Scientist: The target is small ribosomal subunit protein bS6 from Spirochaetaceae: MRTYEAACVFKAEEEKYQASREEVLKVLKELGAESIKEHDMAVRTLAYQIEGELQAHYLVFEFKMDPASAHQIEDRVKYFDDLLRILVTRQDD

The starting nanobody, numbered sequentially, is: DVQLQASGGGSVQAGGSLRLSCVASQNILDLMSMGWYRQVPGSQRERVALIVANGGAYAGSVEGRFTISRDNAKNSIYLQMNNLKPEDSAVYYCRALLDGPYWGQGTQVTVSS

A model of the two together, with the target as the first chain:
Amino acid sequence: MRTYEAACVFKAEEEKYQASREEVLKVLKELGAESIKEHDMAVRTLAYQIEGELQAHYLVFEFKMDPASAHQIEDRVKYFDDLLRILVTRQDD
Amino acid sequence: DVQLQASGGGSVQAGGSLRLSCVASQNILDLMSMGWYRQVPGSQRERVALIVANGGAYAGSVEGRFTISRDNAKNSIYLQMNNLKPEDSAVYYCRALLDGPYWGQGTQVTVSS
């Protein structure tokens, strides 16, 4: 078990943000995430558009997970339409 | 590519204060995350503080003593460290996330009894 951070960029519309946030959280739980914390980074204006969006809701999940499972996160969420970007990093890397 | 320049470390006696600074090479509003981490030799780096929407998120061991802040005009973040203790002695790093993790060079903080 290592500490990971999943930096997520969601569509800013509240309903889409909440739904896609819940989908990512479900994947983290299915992959065995423990001690999940959410750090709300707020809605921000983007310096450049992502898929036509001028704003996005940034959120960092912090959790403990087995490294082999953590490497699967990006693949498991890659088709979530309302998740514009994700970056999974190990906290000590 | 993000370049980070950390400074402000030094030696102080217990109970003293230090302020760390980190200047980023690009607009910090474009970064996914910024924070301060520390490492004692032989240990993993640990997060000390993270910039969040409503101020900072802190490790329990420093809460109430350390304050993270940012100055968007200077592309900088700061760590105000008050009431320093010998166990706060470490190399302190600033870190940014963009397309991956980027680390500054460390700045040594040494707190003597």
């Amino acid at each position: 078990m290592r500490t990971y951070e999943a930096a997520c960029v969601f569509k800013a519309e509240e309903e889409k943000y909440q739904a896609s946030r819940e989908e990512v959280l479900k994947v983290l739980k299915e992959l065995g995430a423990e001690s999940i914390k959410e750090h709300d980074m707020a809605v921000r204006t983007l310096a450049y558009q992502i898929e036509g969006e001028l704003q996005a809701h940034y959120l960092v999940f912090e959790f403990k997970m087995d490294p082999a499972s953590a490497h699967q996160i990006e693949d498991r969420v890659k088709y979530f339409d309302d998740l514009l970007r994700i970056l999974v990093t190990r906290q000590d890397d | 590519d993000v370049q980070l320049q950390a400074s402000g470390g030094g030696s102080v006696q217990a109970g003293g204060s230090l302020r760390l600074s980190c200047v980023a090479s690009q607009n910090i509003l474009d970064l996914m995350s910024m924070g301060w981490y520390r490492q004692v030799p032989g240990s993993q780096r640990e997060r000390v503080a993270l910039i969040v929407a409503n101020g900072g998120a802190y490790a329990g061991s420093v809460e109430g003593r350390f304050t993270i802040s940012r100055d968007n005009a200077k592309n900088s973040i700061y760590l105000q460290m008050n009431n320093l203790k010998p166990e706060d002695s470490a190399v302190y790093y600033c870190r940014a996330l963009l397309d991956g993790p980027y680390w500054g060079q460390g700045t040594q903080v040494t707190v003597s009894s």

All structures and binding effects here are computed, not measured.

In the first trial, is the binder worse after Ser33 to Arg, Ala53 to Asp and Leu98 to Lys?

Colleague: Yes, far worse by prediction, with no reliable pose. Ser33 grazes target Met41, Ala53 rests against Met41 and Ala42, and Leu98 has a backbone hydrogen bond with target Arg85. Charges may suit these surroundings poorly. The start remains the incumbent.

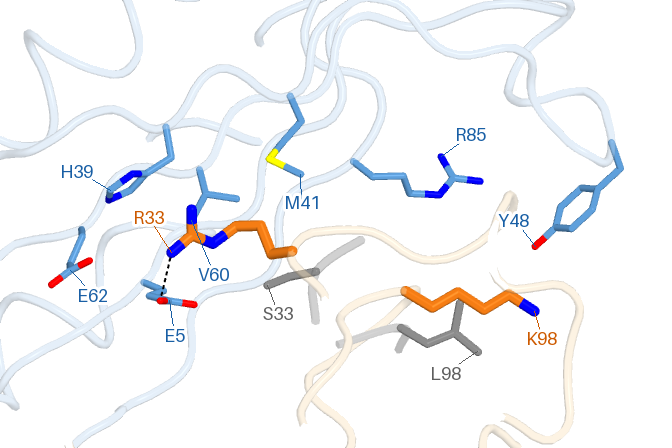
Ser33 to Arg and Leu98 to Lys with target Met41 and Arg85; old side chains are gray, new ones orange and target residues blue. Dashes in these pictures mark polar contacts in a single prediction; some don't hold up in repeat predictions, and the text doesn't count them.

Scientist: How does Asp30 to Trp, Leu31 to Met and Ser33 to Asp rank against the incumbent?

Colleague: Far below it, with no dependable predicted pose. In CDR1, Asp30 brushes target Ala47, and Leu31 makes a backbone hydrogen bond with target Arg44. A charge beside the target's greasy Met41 is again a suspect.

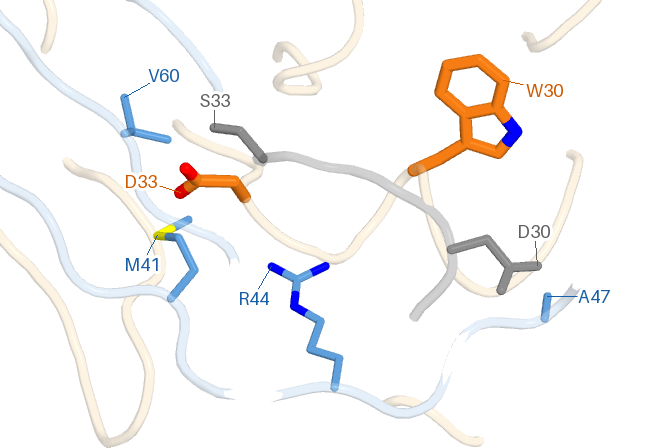
Ser33 to Asp and Asp30 to Trp, overlaid on the earlier pose, with target Met41 and Ala47.

Scientist: Say we engineer Arg95 to Gln and Gly100 to Pro into CDR3. Gain, loss or no real change?

Colleague: A large predicted loss, and the placement becomes uncertain. Arg95 forms a salt bridge with target Glu5 and a hydrogen bond with Thr89. Neutral glutamine cannot keep that bridge, and proline may constrain the loop near target Leu87.

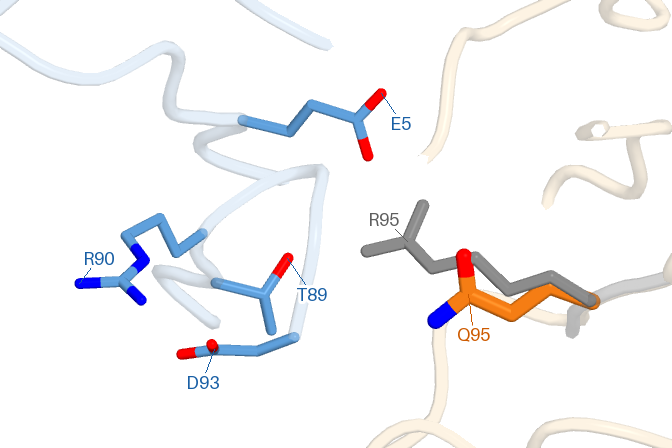
Arg95 to Gln, overlaid on the earlier pose, with target Glu5 and Thr89.

Scientist: What do Met32 to Ile and Pro101 to Ala do to affinity?

Colleague: They raise predicted affinity, giving a new incumbent. Met32 lies against target Ala7 and Leu87; Ile32 meets Ala7 and Tyr58 and adds a backbone hydrogen bond with Arg44. Ala101 keeps proline's contact with target Thr89. Branched isoleucine may fit this patch better, though binder Arg47 loses its salt bridge to Glu5.

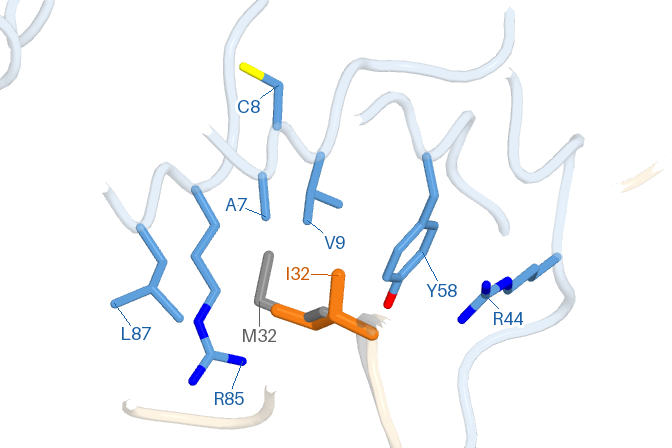
Met32 to Ile with target Ala7, Arg44, Tyr58 and Leu87.

Scientist: If the incumbent acquires Leu31 to Ala and Leu97 to Ser, which way does binding move?

Colleague: Sharply downward, most likely, with no convincing pose. Leu31 bonds to target Arg44 through its backbone, and Leu97 skims target Ala7, Leu87 and Thr89. Shrinking both may remove hydrophobic support for the loops.

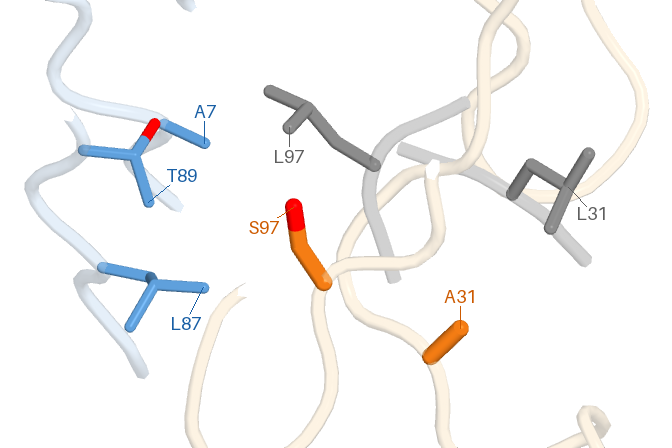
Leu97 to Ser and Leu31 to Ala with target Ala7, Leu87 and Thr89.

Scientist: Is Ser33 to Leu, Gly55 to Trp and Leu98 to Tyr an upgrade?

Colleague: No, a major predicted downgrade, without a settled pose. Ser33 and Leu98 only graze target Met41 and Leu87 respectively, and Gly55 has no steady partner, so the contacts don't explain it.

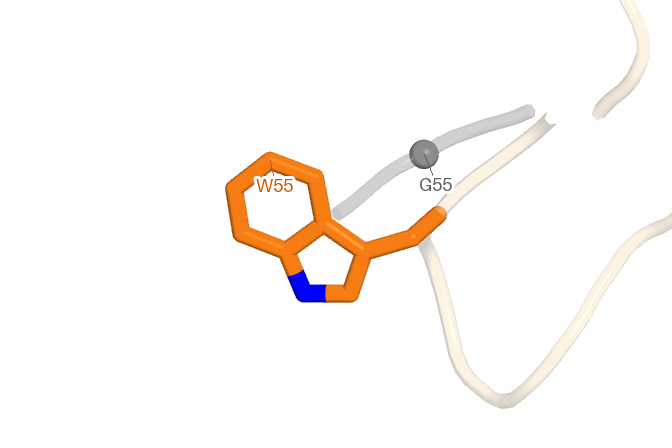
Gly55 to Trp, overlaid on the earlier pose, with no target residue close enough to draw.

Scientist: Is the binder worse after Ser33 to Leu, Val52 to Ala and Gly55 to Trp?

Colleague: Yes, it is expected to bind far worse, and no trustworthy pose emerges. Val52 in CDR2 sits against target Met41, and alanine would cover less of it. The other two swaps also appear in the previous trial, so the cause stays open.

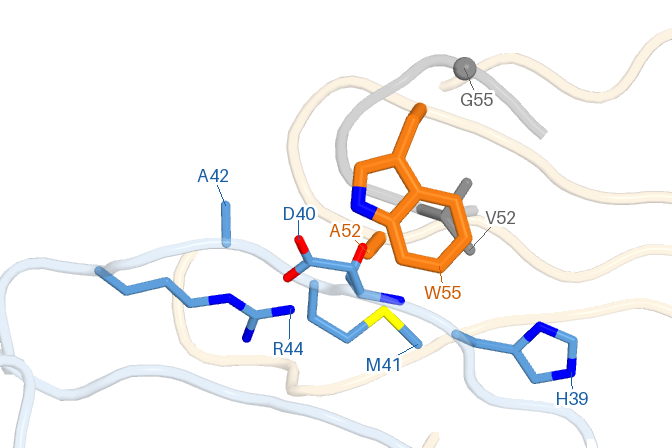
Gly55 to Trp and Val52 to Ala, overlaid on the earlier pose, with target Met41 and Arg44.

Scientist: Where does Ile32 to Thr, Ala53 to Gly and Arg95 to Ile rank?

Colleague: Far below the incumbent in the predictions, with the pose unresolved. The swaps put a hydroxyl by target Ala7 and Tyr58, remove a methyl from beside Met41, and give up the salt bridge to Glu5. Any could contribute.

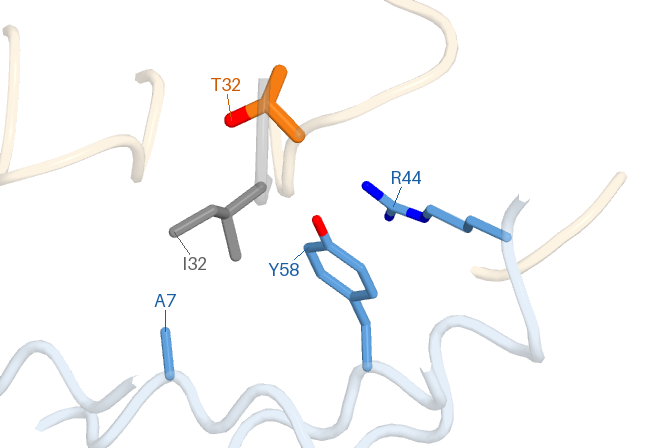
Ile32 to Thr, overlaid on the earlier pose, with target Ala7, Arg44 and Tyr58.

Scientist: Say we introduce Ser33 to Leu, Gly55 to Trp and the binder's Tyr58 to Ser. Gain or loss?

Colleague: A predicted gain, and this becomes the incumbent. The pose shifts: Leu33 nestles against target Met41 and Tyr58, and Trp55 lies against target Arg44, a common partner for aromatic rings. Binder Arg47 regains Glu5, while Leu31 and Ile32 lose their bonds to Arg44.

Binder position 58 has no steady contact before or after. Since the other two swaps fare badly in earlier combinations, the smaller serine may help accommodate them.

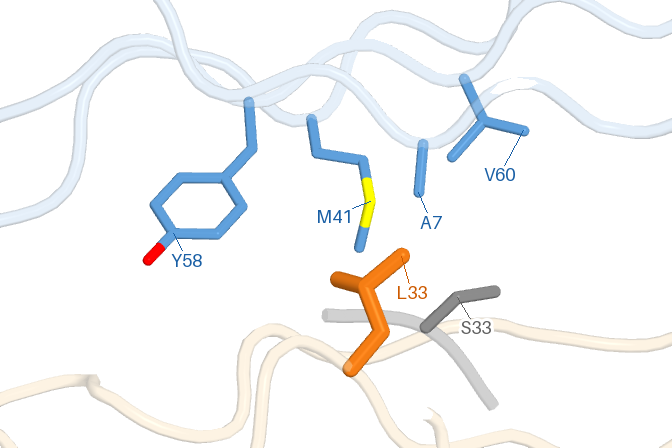
Ser33 to Leu with target Ala7, Met41, Tyr58 and Val60.

Scientist: What do Ile51 to Phe and Arg95 to Lys do to affinity?

Colleague: They lower predicted affinity greatly, leaving no credible pose. Arg95 bonds with target Glu5, Thr89 and the Arg90 backbone. Lysine keeps the charge but lacks arginine's forked hydrogen-bonding head. Ile51 hardly reaches target Met41, but phenylalanine could disturb CDR2.

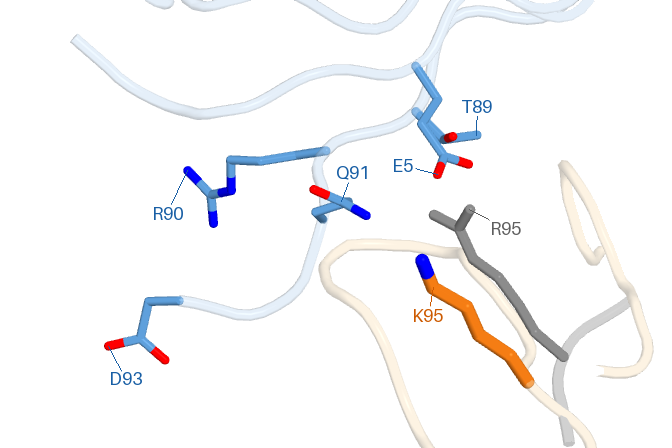
Arg95 to Lys with target Glu5, Thr89 and Arg90.

Scientist: With Leu31 to Phe, Gly56 to Ser and Leu98 to Tyr, which way would binding move?

Colleague: Upward, by prediction, so all three carry forward. Ser56 keeps glycine's backbone pairing with target Thr45, and adds packing and another hydrogen bond to that backbone. That is the likeliest explanation, though not isolated. Position 31 still has no steady contact, and 98 still only brushes target Leu87.

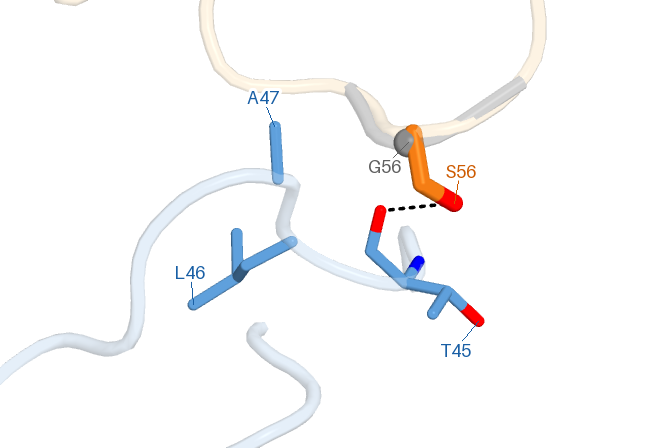
Gly56 to Ser with target Thr45, Leu46 and Ala47.

Scientist: Is Asp30 to Glu with Asp99 to Tyr an upgrade?

Colleague: No, a steep computed downgrade. Glu30 turns a faint contact with target Tyr48 into a backbone hydrogen bond, and position 99 still just grazes Leu87. But binder Asn27 loses its bond to Tyr48, while Leu33 and Leu50 lose packing against target Met41 and His39 respectively. The new bond apparently cannot compensate.

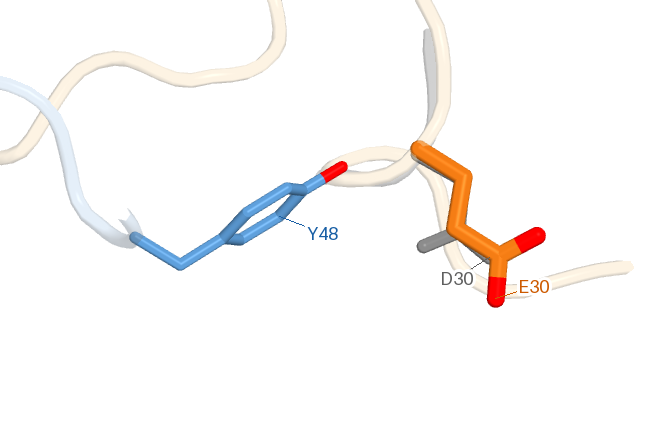
Asp30 to Glu with target Tyr48.

Scientist: Is the binder worse after Leu33 to Tyr and Arg95 to Ser?

Colleague: Yes, far worse as modelled, with no clear pose. Tyrosine may be too large for leucine's place against target Met41 and Tyr58. Short, neutral serine cannot replace Arg95's network, which now includes the target's Asp93 backbone.

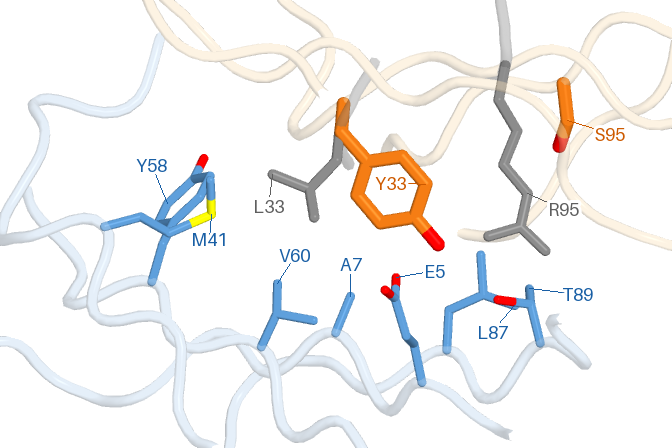
Leu33 to Tyr and Arg95 to Ser with target Glu5, Met41, Tyr58 and Thr89.

Scientist: How does Asn54 to Trp, Arg95 to Trp and Gly100 to Tyr rank?

Colleague: Far below the incumbent, with no reliable predicted placement. Asn54 tucks against target Leu46 and Tyr48 and bonds to the backbone of Ala47 and Tyr48. Bulky rings probably disrupt both this network and Arg95's, and may crowd position 100 near target Leu87.

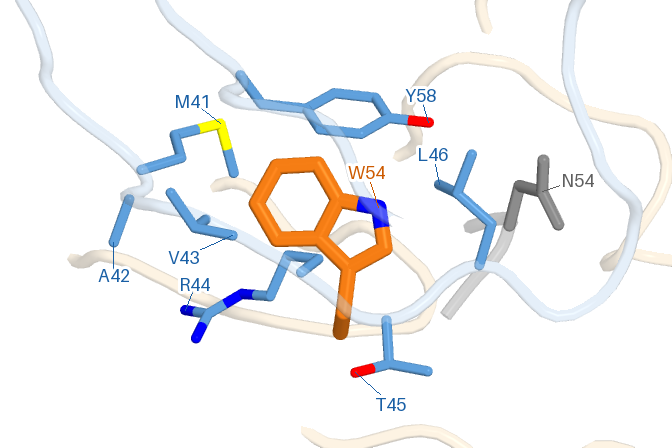
Asn54 to Trp, overlaid on the earlier pose, with target Arg44, Thr45 and Leu46.

Scientist: Say we engineer in Asn54 to Arg, Arg95 to Lys and Leu97 to Tyr. Gain or loss?

Colleague: A heavy predicted loss, again without a firm pose. Arginine is much longer than the amide that fits the target loop, lysine may not sustain Arg95's bonds, and tyrosine alters Leu97's packing against target Leu87. Their effects cannot be separated.

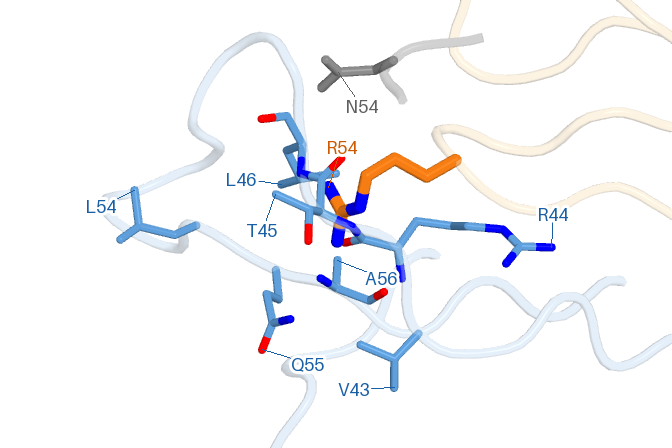
Asn54 to Arg, overlaid on the earlier pose, with target Arg44, Thr45 and Leu46.

Scientist: What do Asn27 to Asp and Ala101 to Gly do to affinity?

Colleague: Nothing meaningful; predicted affinity holds steady, and the incumbent stays. Asp27 drops the hydrogen bond to target Tyr48, Gly101 only skims Thr89, and Arg95 loses its bond to the Asp93 backbone. These contacts seem dispensable.

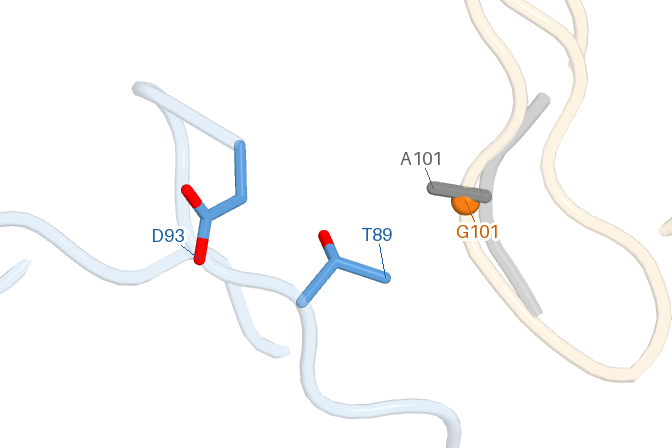
Ala101 to Gly with target Thr89 and Asp93.

Scientist: Which design is best overall?

Colleague: The incumbent from trial eleven, predicted to bind far better than the start: DVQLQASGGGSVQAGGSLRLSCVASQNILDFILMGWYRQVPGSQRERVALIVANWSASAGSVEGRFTISRDNAKNSIYLQMNNLKPEDSAVYYCRALYDGAYWGQGTQVTVSS

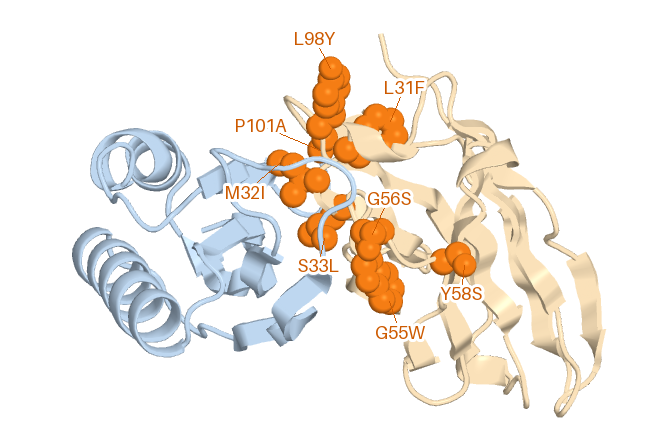
The final complex, target pale blue and binder pale orange, with side chains that differ from the start as orange spheres.

Scientist: What does this target want from a binder?

Colleague: The predictions favor arginines facing its acidic strand residues: binder Arg95 at Glu5, and framework Arg47 at Glu5 and Glu62. They favor medium hydrophobic side chains across the sheet, with binder Leu33, Leu50 and Val52 around target Met41, and Ile32 and Leu97 against Leu87. Small polar Asn54 and Ser56 suit the target backbone from Thr45 to Tyr48, with Trp55 against Arg44 and serine at binder position 58.

They disfavor replacing Arg95, even with lysine, putting charge at binder position 33, or enlarging Asn54. Every trial combines swaps, though, so these preferences remain inferences.